Nanobody mutants against a gp53-like tail fiber domain

The target was the putative tail fiber protein gp53-like C-terminal domain-containing protein from Enterobacteriaceae.

Target sequence: MSFFELSGIGTDNLIAKFPNGLIIQVFRRSFVNSATVAVPVITPTTYPTPFPSGLWGVFATKSTYAQVSMSCESATSTGFNIVTVLNTGAGGAATASSAYFIALGY

Starting nanobody, numbered sequentially: DVQLVESGGGLVQAGGSLGLSCAASGTIISGNQVGWYRQAPGKQREMVATSLDNGGLVYADSAKGRFTISRDNAKNTVYLQMNSLKPEDTAVYYCNYWRDSRDVPEADYWGQGTQVTVSS

A model of the two together, with the target as the first chain:
């Protein structure tokens, strides 16, 4: 007997649903790096599937070296904003980044 | 070898419109991020519009409502339609292609640029 439902194996969108109502989603997304110092760029994104009852939190660490700060902002049960801000005047080497995100909810 | 070739730049009066094209070769733009950037003399390069690998669109505040990025994956070409042009839109416009995946190293490619000049 399976204790959870698991979908999206081998893709960039993994969904695990647990019997107690916990939903964990692991996903990979690309986003635009800020190219101008102190000017944010917002890349809206969505979870692989909306959380039916609510989001607890979404977390990530950037997988590229570009000199931008990255945050997960304005999160709802359907998605959130990936926000980047260029920190230094030299400009980053890459126009974009990717990251793996983990979102937890129910 | 990846190449990006912009075209469609030129001189236009304020309030006018201009369409830019970027033909890609040596790679496939479908499923990858493409975008338009610009740089005016003495200024930092800035993002104008980006078409994400998942189909989402991101615009700079200065471009929202006036510029539209689109692509034709069959022609391996990305476009920028610019309407209601202003003198401050004068810049060299660059096409950008970026990819990153589990199996393919991150790569970032640029075109040579096309000059857009908006006269008052």
């Amino acid at each position: 007997m399976s204790f959870f439902e698991l979908s999206g194996i081998g893709t960039d969108n993994l969904i695990a649903k647990f019997p107690n109502g916990l939903i964990i989603q692991v996903f990979r997304r690309s986003f635009v790096n800020s190219a101008t110092v102190a000017v944010p760029v917002i890349t809206p994104t969505t979870y692989p599937t909306p959380f039916p009852s609510g989001l607890w939190g979404v977390f990530a660490t950037k997988s590229t070296y570009a000199q931008v700060s990255m945050s997960c902002e304005s999160a709802t049960s359907t998605g959130f904003n990936i926000v980047t801000v260029l920190n230094t005047g030299a400009g980053g080497a890459a126009t974009a980044s990717s990251a793996y995100f983990i979102a937890l909810g129910y | 070898d990846v190449q990006l070739v912009e075209s469609g730049g030129g001189l236009v009066q304020a309030g006018g419109s201009l369409g830019l094209s970027c033909a890609a070769s040596g790679t496939i733009i479908s499923g990858n991020q493409v975008g338009w950037y610009r740089q005016a003399p003495g200024k930092q390069r800035e993002m104008v519009a980006t078409s994400l690998d998942n189909g989402g669109l991101v615009y700079a505040d200065s471009a929202k409502g006036r510029f539209t990025i689109s692509r034709d994956n069959a022609k391996n070409t990305v476009y920028l339609q610019m309407n209601s042009l202003k003198p401050e839109d004068t810049a060299v416009y660059y096409c950008n292609y970026w990819r990153d995946s589990r199996d393919v190293p991150e790569a970032d490619y640029w075109g040579q640029g096309t000059q857009v000049t908006v006269s008052s």

All structures and binding effects described here came from prediction, and none was measured.

The Asn96→Tyr change in CDR3 seemed to hurt predicted binding relative to the starting nanobody, which remained the parent. Like asparagine, the tyrosine hydrogen-bonded to and packed against target Thr95, but binder Asp108 lost a hydrogen bond to that threonine. The bulky ring may have disturbed its neighbor.

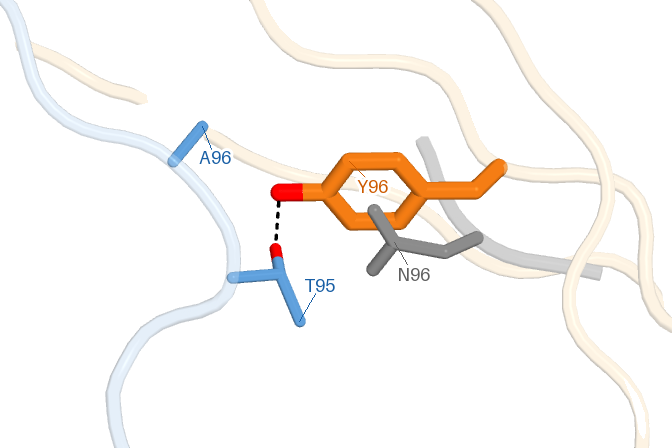
Asn96→Tyr beside target Thr95 and Ala96, with the old side chain gray, the new one orange and target residues blue. Only one of the repeated predictions is pictured each time, with dashes for its possible hydrogen bonds; only those that persist from model to model count as bonds in the text.

For Gln33→Arg + Asp108→Thr, the predicted effect on binding was strongly unfavorable. In the parent, Gln33 of CDR1 grazed target Ser30, Phe31, Val32 and Ala96, while Asp108 of CDR3 hydrogen-bonded to the backbone and side chain of target Thr95. The mutant could not be placed reliably, so neither mutation could be singled out.

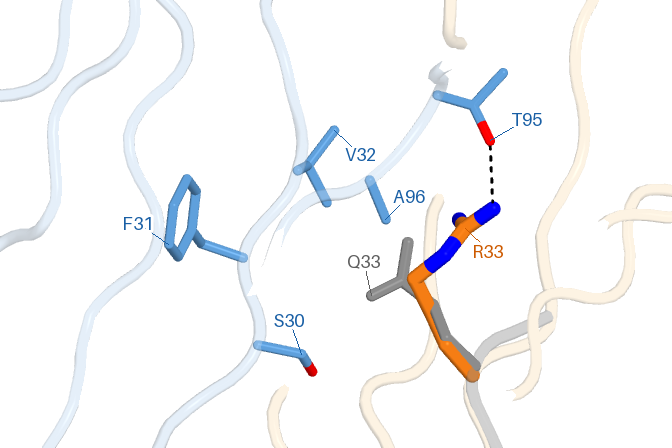
Gln33→Arg with target Ser30, Phe31, Val32, Thr95 and Ala96.

Mutant Leu52→Lys + Arg102→Met showed a large loss in computed affinity. Leu52 of CDR2 had rested on target Thr43, and Arg102 of CDR3 had formed a salt bridge with target Asp12 and hydrogen bonds to target Tyr100 and the Thr11 backbone. No dependable complex emerged. Adding charge at a packing site and removing it from a salt bridge were both plausible costs.

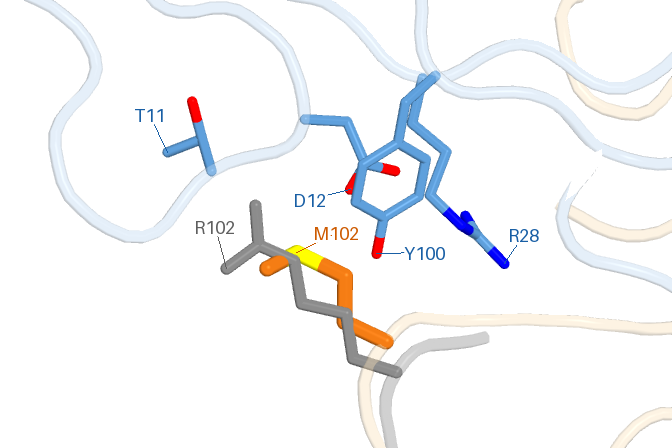
Arg102→Met with target Thr11, Asp12, Arg28 and Tyr100.

The Gln33→Thr change appeared to help predicted binding, and this mutant became the parent. Of the target residues that glutamine had grazed, threonine brushed only Ser30, while binder Leu52 shifted its packing from target Thr43 to Ser30. The shorter, branched side chain may have let CDR2 settle differently, although the contacts offered no clear explanation.

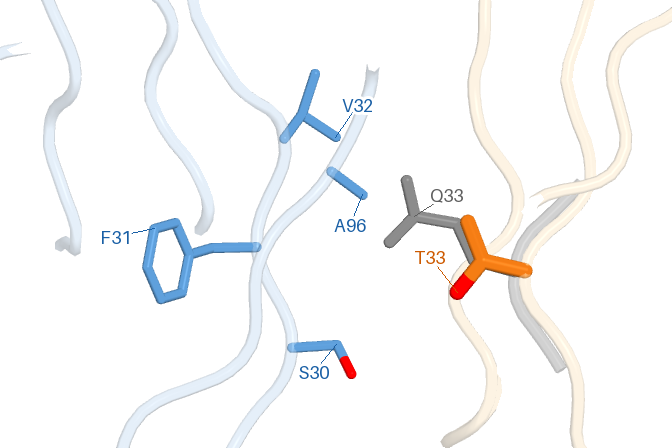
Gln33→Thr with target Ser30, Phe31, Val32 and Ala96.

Asp100→Leu + Arg102→Phe, both in CDR3, was predicted to be highly unfavorable for binding. Asp100 had formed a salt bridge with target Arg28 and a hydrogen bond to target Ser98; leucine merely packed against these and Arg29. Phenylalanine lay against target Gly10, Thr11 and Asp12, without arginine's salt bridge. The nanobody shifted and binder Glu106 paired with target Arg28, but this apparently could not compensate for placing hydrophobic groups against charged partners.

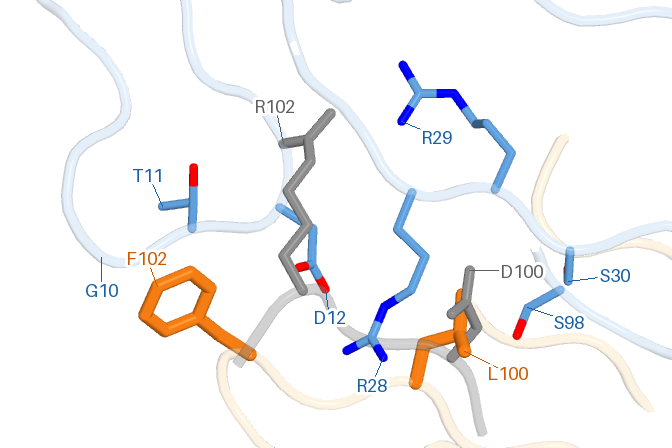
Asp100→Leu + Arg102→Phe, with the old binder laid onto the new pose, near target Asp12, Arg28 and Ser98.

Mutant Asp53→Ser, in CDR2, showed essentially no change in modelled affinity and was not carried forward. Serine preserved the hydrogen bond to target Ser30, suggesting that this contact needed a small polar group but no charge.

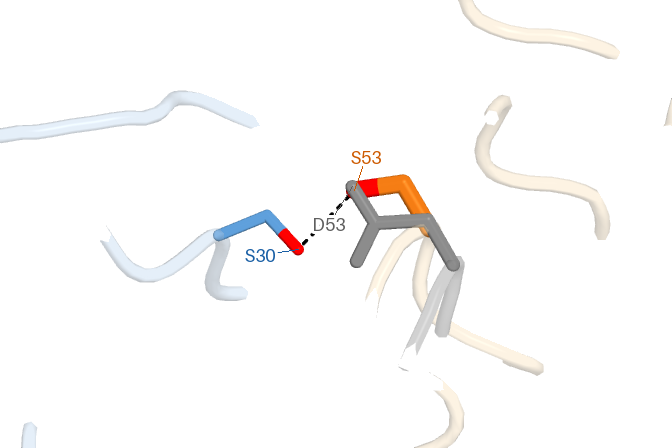
Asp53→Ser with target Ser30.

The Asn96→Tyr + Asp100→Trp pair seemed to weaken predicted binding. Tyr96 touched target Thr95 without hydrogen-bonding, and binder Asp108 lost its bond to that residue's backbone. Trp100 packed against target Arg28 and Ser98 in place of the salt bridge and hydrogen bond. Since Asn96→Tyr had already fared worse alone in the starting nanobody, the tryptophan's share was uncertain.

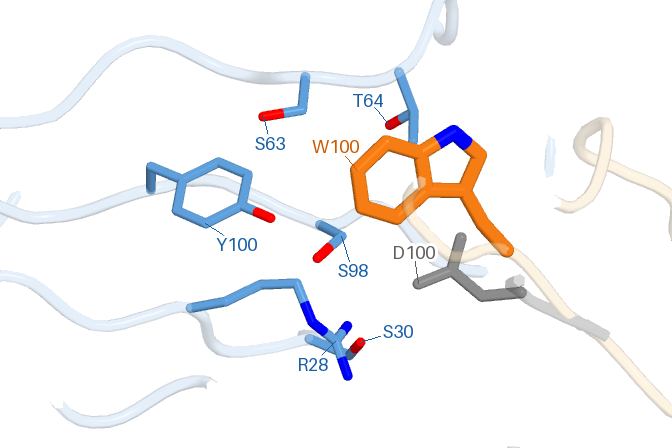
Asp100→Trp with target Arg28, Ser30, Ser98 and Tyr100.

For Leu52→Ile + Asp100→Met, the computed effect on binding was unfavorable. Isoleucine kept leucine's packing against target Ser30 and Phe31 and also reached Thr43. Methionine lay against target Arg28 and Ser98 but lacked aspartate's polar bonds. Their loss was the likelier cost, even though binder Glu106 again formed a salt bridge with that arginine.

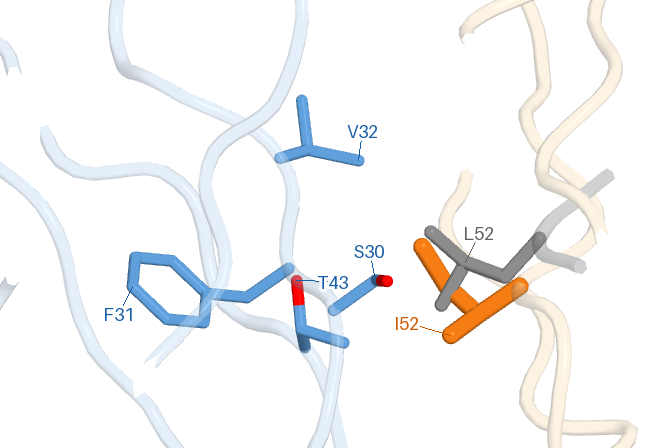
Leu52→Ile with target Ser30, Phe31, Val32 and Thr43.

Mutant Asn96→Gly showed a loss in predicted affinity. Without a side chain, position 96 gave up both its hydrogen bond and its packing with target Thr95. New contacts from binder Trp98 to target Ala94 and from binder Glu106 to target Thr64 apparently did not make up the difference.

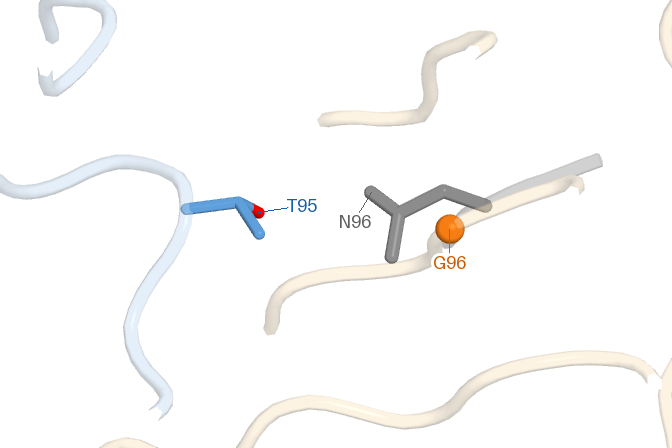
Asn96→Gly with target Thr95.

The Leu52→Trp + Asn96→Lys pair seemed to hurt predicted binding severely. The parent residues had contacted target Ser30 and Phe31, and target Thr95, respectively, but the mutant gave no trustworthy placement. Tryptophan may have been too large for its site, or lysine ill-suited to an uncharged partner.

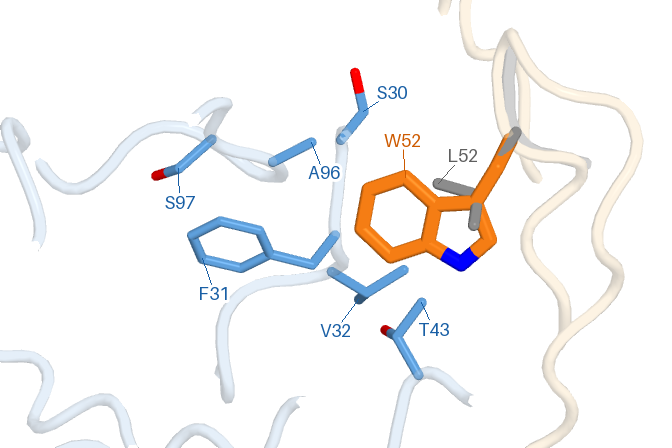
Leu52→Trp, with the mutant laid onto the parent's pose, near target Ser30, Phe31, Val32 and Thr43.

For Thr33→Asn + Asn96→Ser, the modelled effect on binding was very unfavorable. Asn33 gained a hydrogen bond to target Ser30 and packing against target Ala96, and Ser96 retained asparagine's contacts with target Thr95. Binder Asp108, however, lost its hold on Thr95 entirely. That indirect loss may have outweighed the gains at the mutated sites.

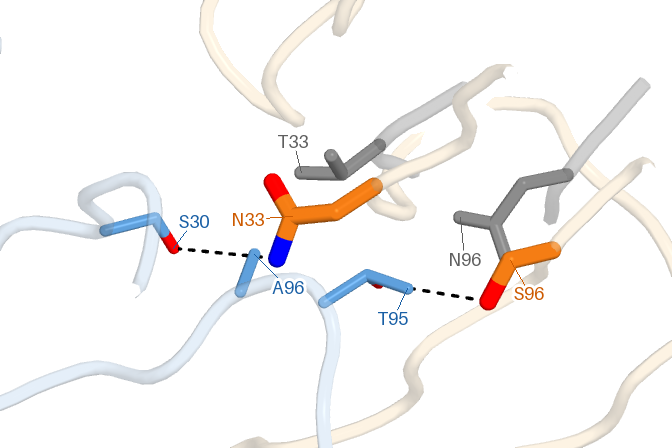
Thr33→Asn + Asn96→Ser with target Ser30, Thr95 and Ala96.

Mutant Leu52→Val + Val104→Gly showed a gain in computed affinity and became the parent. Valine packed against target Ser30 and Thr43, where leucine had met Ser30 and Phe31. Binder Thr33 and the Asp53 backbone gained hydrogen bonds to target Ser30, and Asp53 also packed against target Arg29, suggesting that a smaller residue let CDR2 fit more closely. Position 104 in CDR3 made no lasting target contact before or after, but glycine might have contributed through loop conformation.

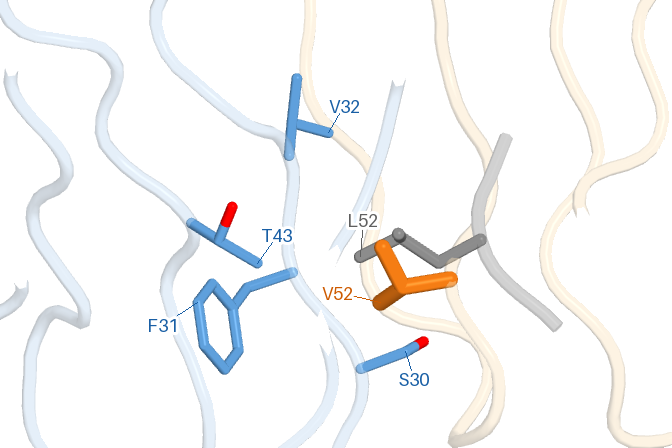
Leu52→Val with target Ser30, Phe31, Val32 and Thr43.

The Asp100→Tyr + Ser101→Ala pair appeared to reduce predicted binding. Tyrosine replaced the polar bonds to target Arg28 and Ser98 with packing, and alanine lost serine's faint contacts with target Arg28, Ser63 and Thr64. Binder Asp53 took up a salt bridge with Arg28, but the recently gained bonds to target Ser30 disappeared, so the cost may have extended beyond CDR3.

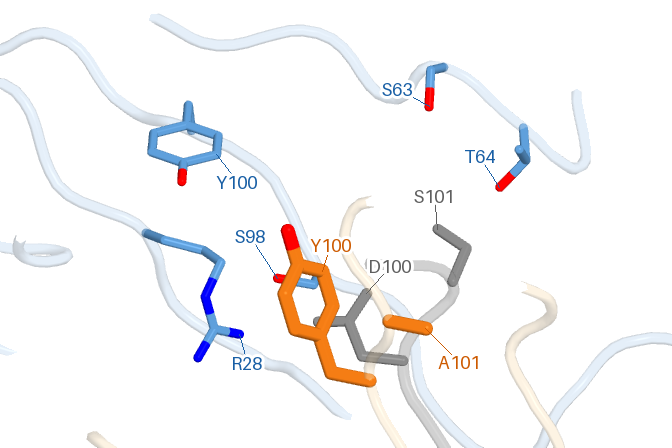
Asp100→Tyr + Ser101→Ala with target Arg28, Ser63, Thr64, Ser98 and Tyr100.

For Asn54→Tyr + Asn96→Leu, the predicted effect on binding was favorable, and the mutant became the parent. Asn54 in CDR2 had touched target Arg29 and hydrogen-bonded to target Thr45. Tyrosine kept the Arg29 contact and reached target Asp12 and Asn13, with both packing and hydrogen bonds. Leu96 traded a hydrogen bond to target Thr95 for packing, and binder Glu106 gained a bond to target Tyr65. Tyrosine's long reach and polar tip offered a plausible explanation, but neither mutation was tested alone.

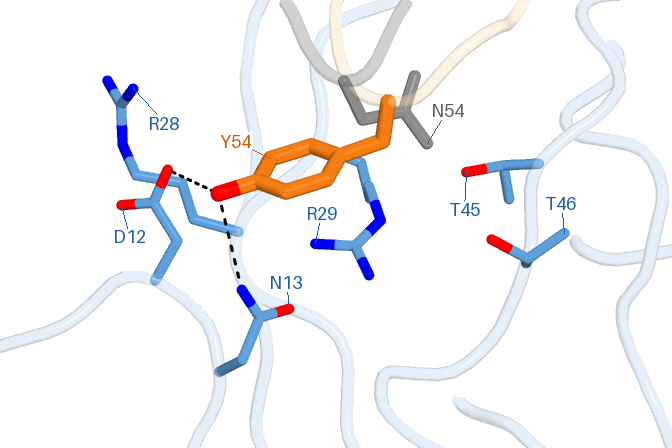
Asn54→Tyr with target Asp12, Asn13, Arg28, Arg29, Thr45 and Thr46.

Mutant Asp100→Leu + Ser101→Asp showed a steep loss in modelled affinity. Leucine packed against target Arg28 without the salt bridge or the bond to target Ser98. Asp101, like serine, only grazed Arg28, so moving the charge along by one residue did not restore the pairing. Binder Leu96 and Glu106 also lost contact with target Thr95 and Tyr65, respectively.

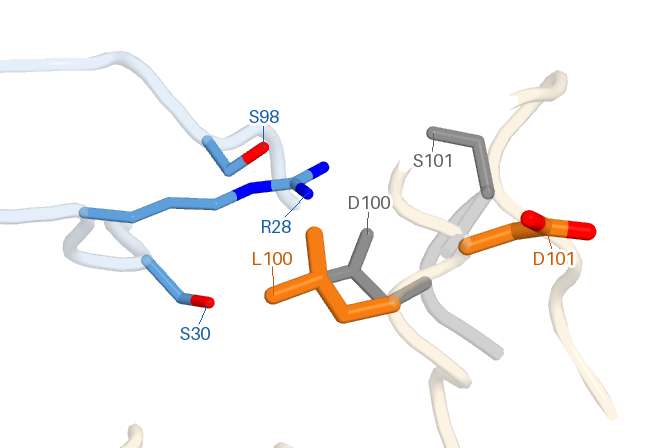
Asp100→Leu + Ser101→Asp with target Arg28, Ser30 and Ser98.

The Ile28→Thr + Tyr54→Asp pair seemed to weaken predicted binding greatly. Position 28 in CDR1 had no steady target contact in either form. Asp54 lost tyrosine's contacts with target Asp12, Asn13 and Arg29, while binder Asp53 left target Arg29 and binder Glu106 left target Tyr65. Aspartate was probably too short and may have been repelled by target Asp12, although an indirect effect of Thr28 could not be excluded.

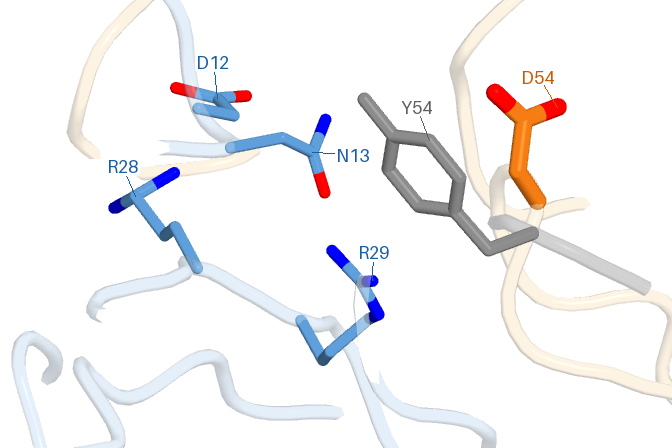
Tyr54→Asp with target Asp12, Asn13, Arg28 and Arg29.

The best design overall carried Gln33→Thr + Leu52→Val + Asn54→Tyr + Asn96→Leu + Val104→Gly. It was predicted to bind far better than the starting nanobody, through a confidently modelled interface.

Final sequence: DVQLVESGGGLVQAGGSLGLSCAASGTIISGNTVGWYRQAPGKQREMVATSVDYGGLVYADSAKGRFTISRDNAKNTVYLQMNSLKPEDTAVYYCLYWRDSRDGPEADYWGQGTQVTVSS

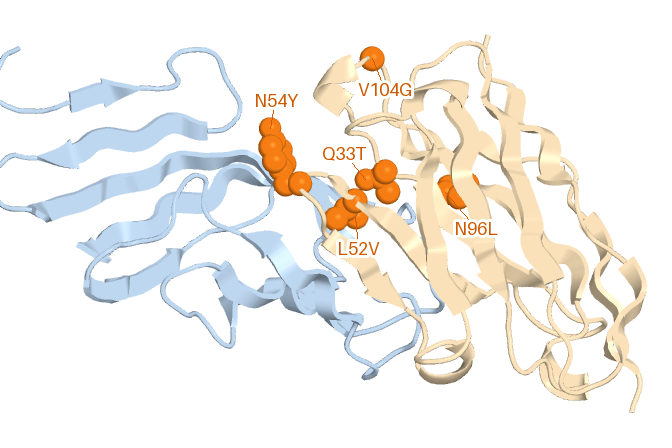
The final complex, with the target pale blue, the binder pale orange and side chains that differ from the start shown as orange spheres.

Overall, the predictions favored a binder that met this target's charges with opposite ones: Asp100 against target Arg28, and Arg102 against target Asp12. Every mutant that put a hydrophobic or aromatic residue at either position fared worse, although each carried a second mutation. Around target Ser30, they favored compact binder residues, with threonine at 33, valine at 52 and a small hydrogen-bonding group at 53, alongside a tyrosine at 54 long enough to reach target Asp12 and Asn13. Binder Thr50 and Val58 packed against target Val32, and Trp98 against target Ala96 and Ser97. Target Thr95 was best served by hydrogen bonds from binder Asp108 and packing from Tyr37, Trp110 and a medium-sized residue at 96, either asparagine or leucine. The predictions argued against tyrosine or glycine at 96 and against changes that loosened Asp108, and, on the evidence of paired mutations only, against arginine or asparagine at 33, lysine or tryptophan at 52, lysine or serine at 96 and aspartate at 54.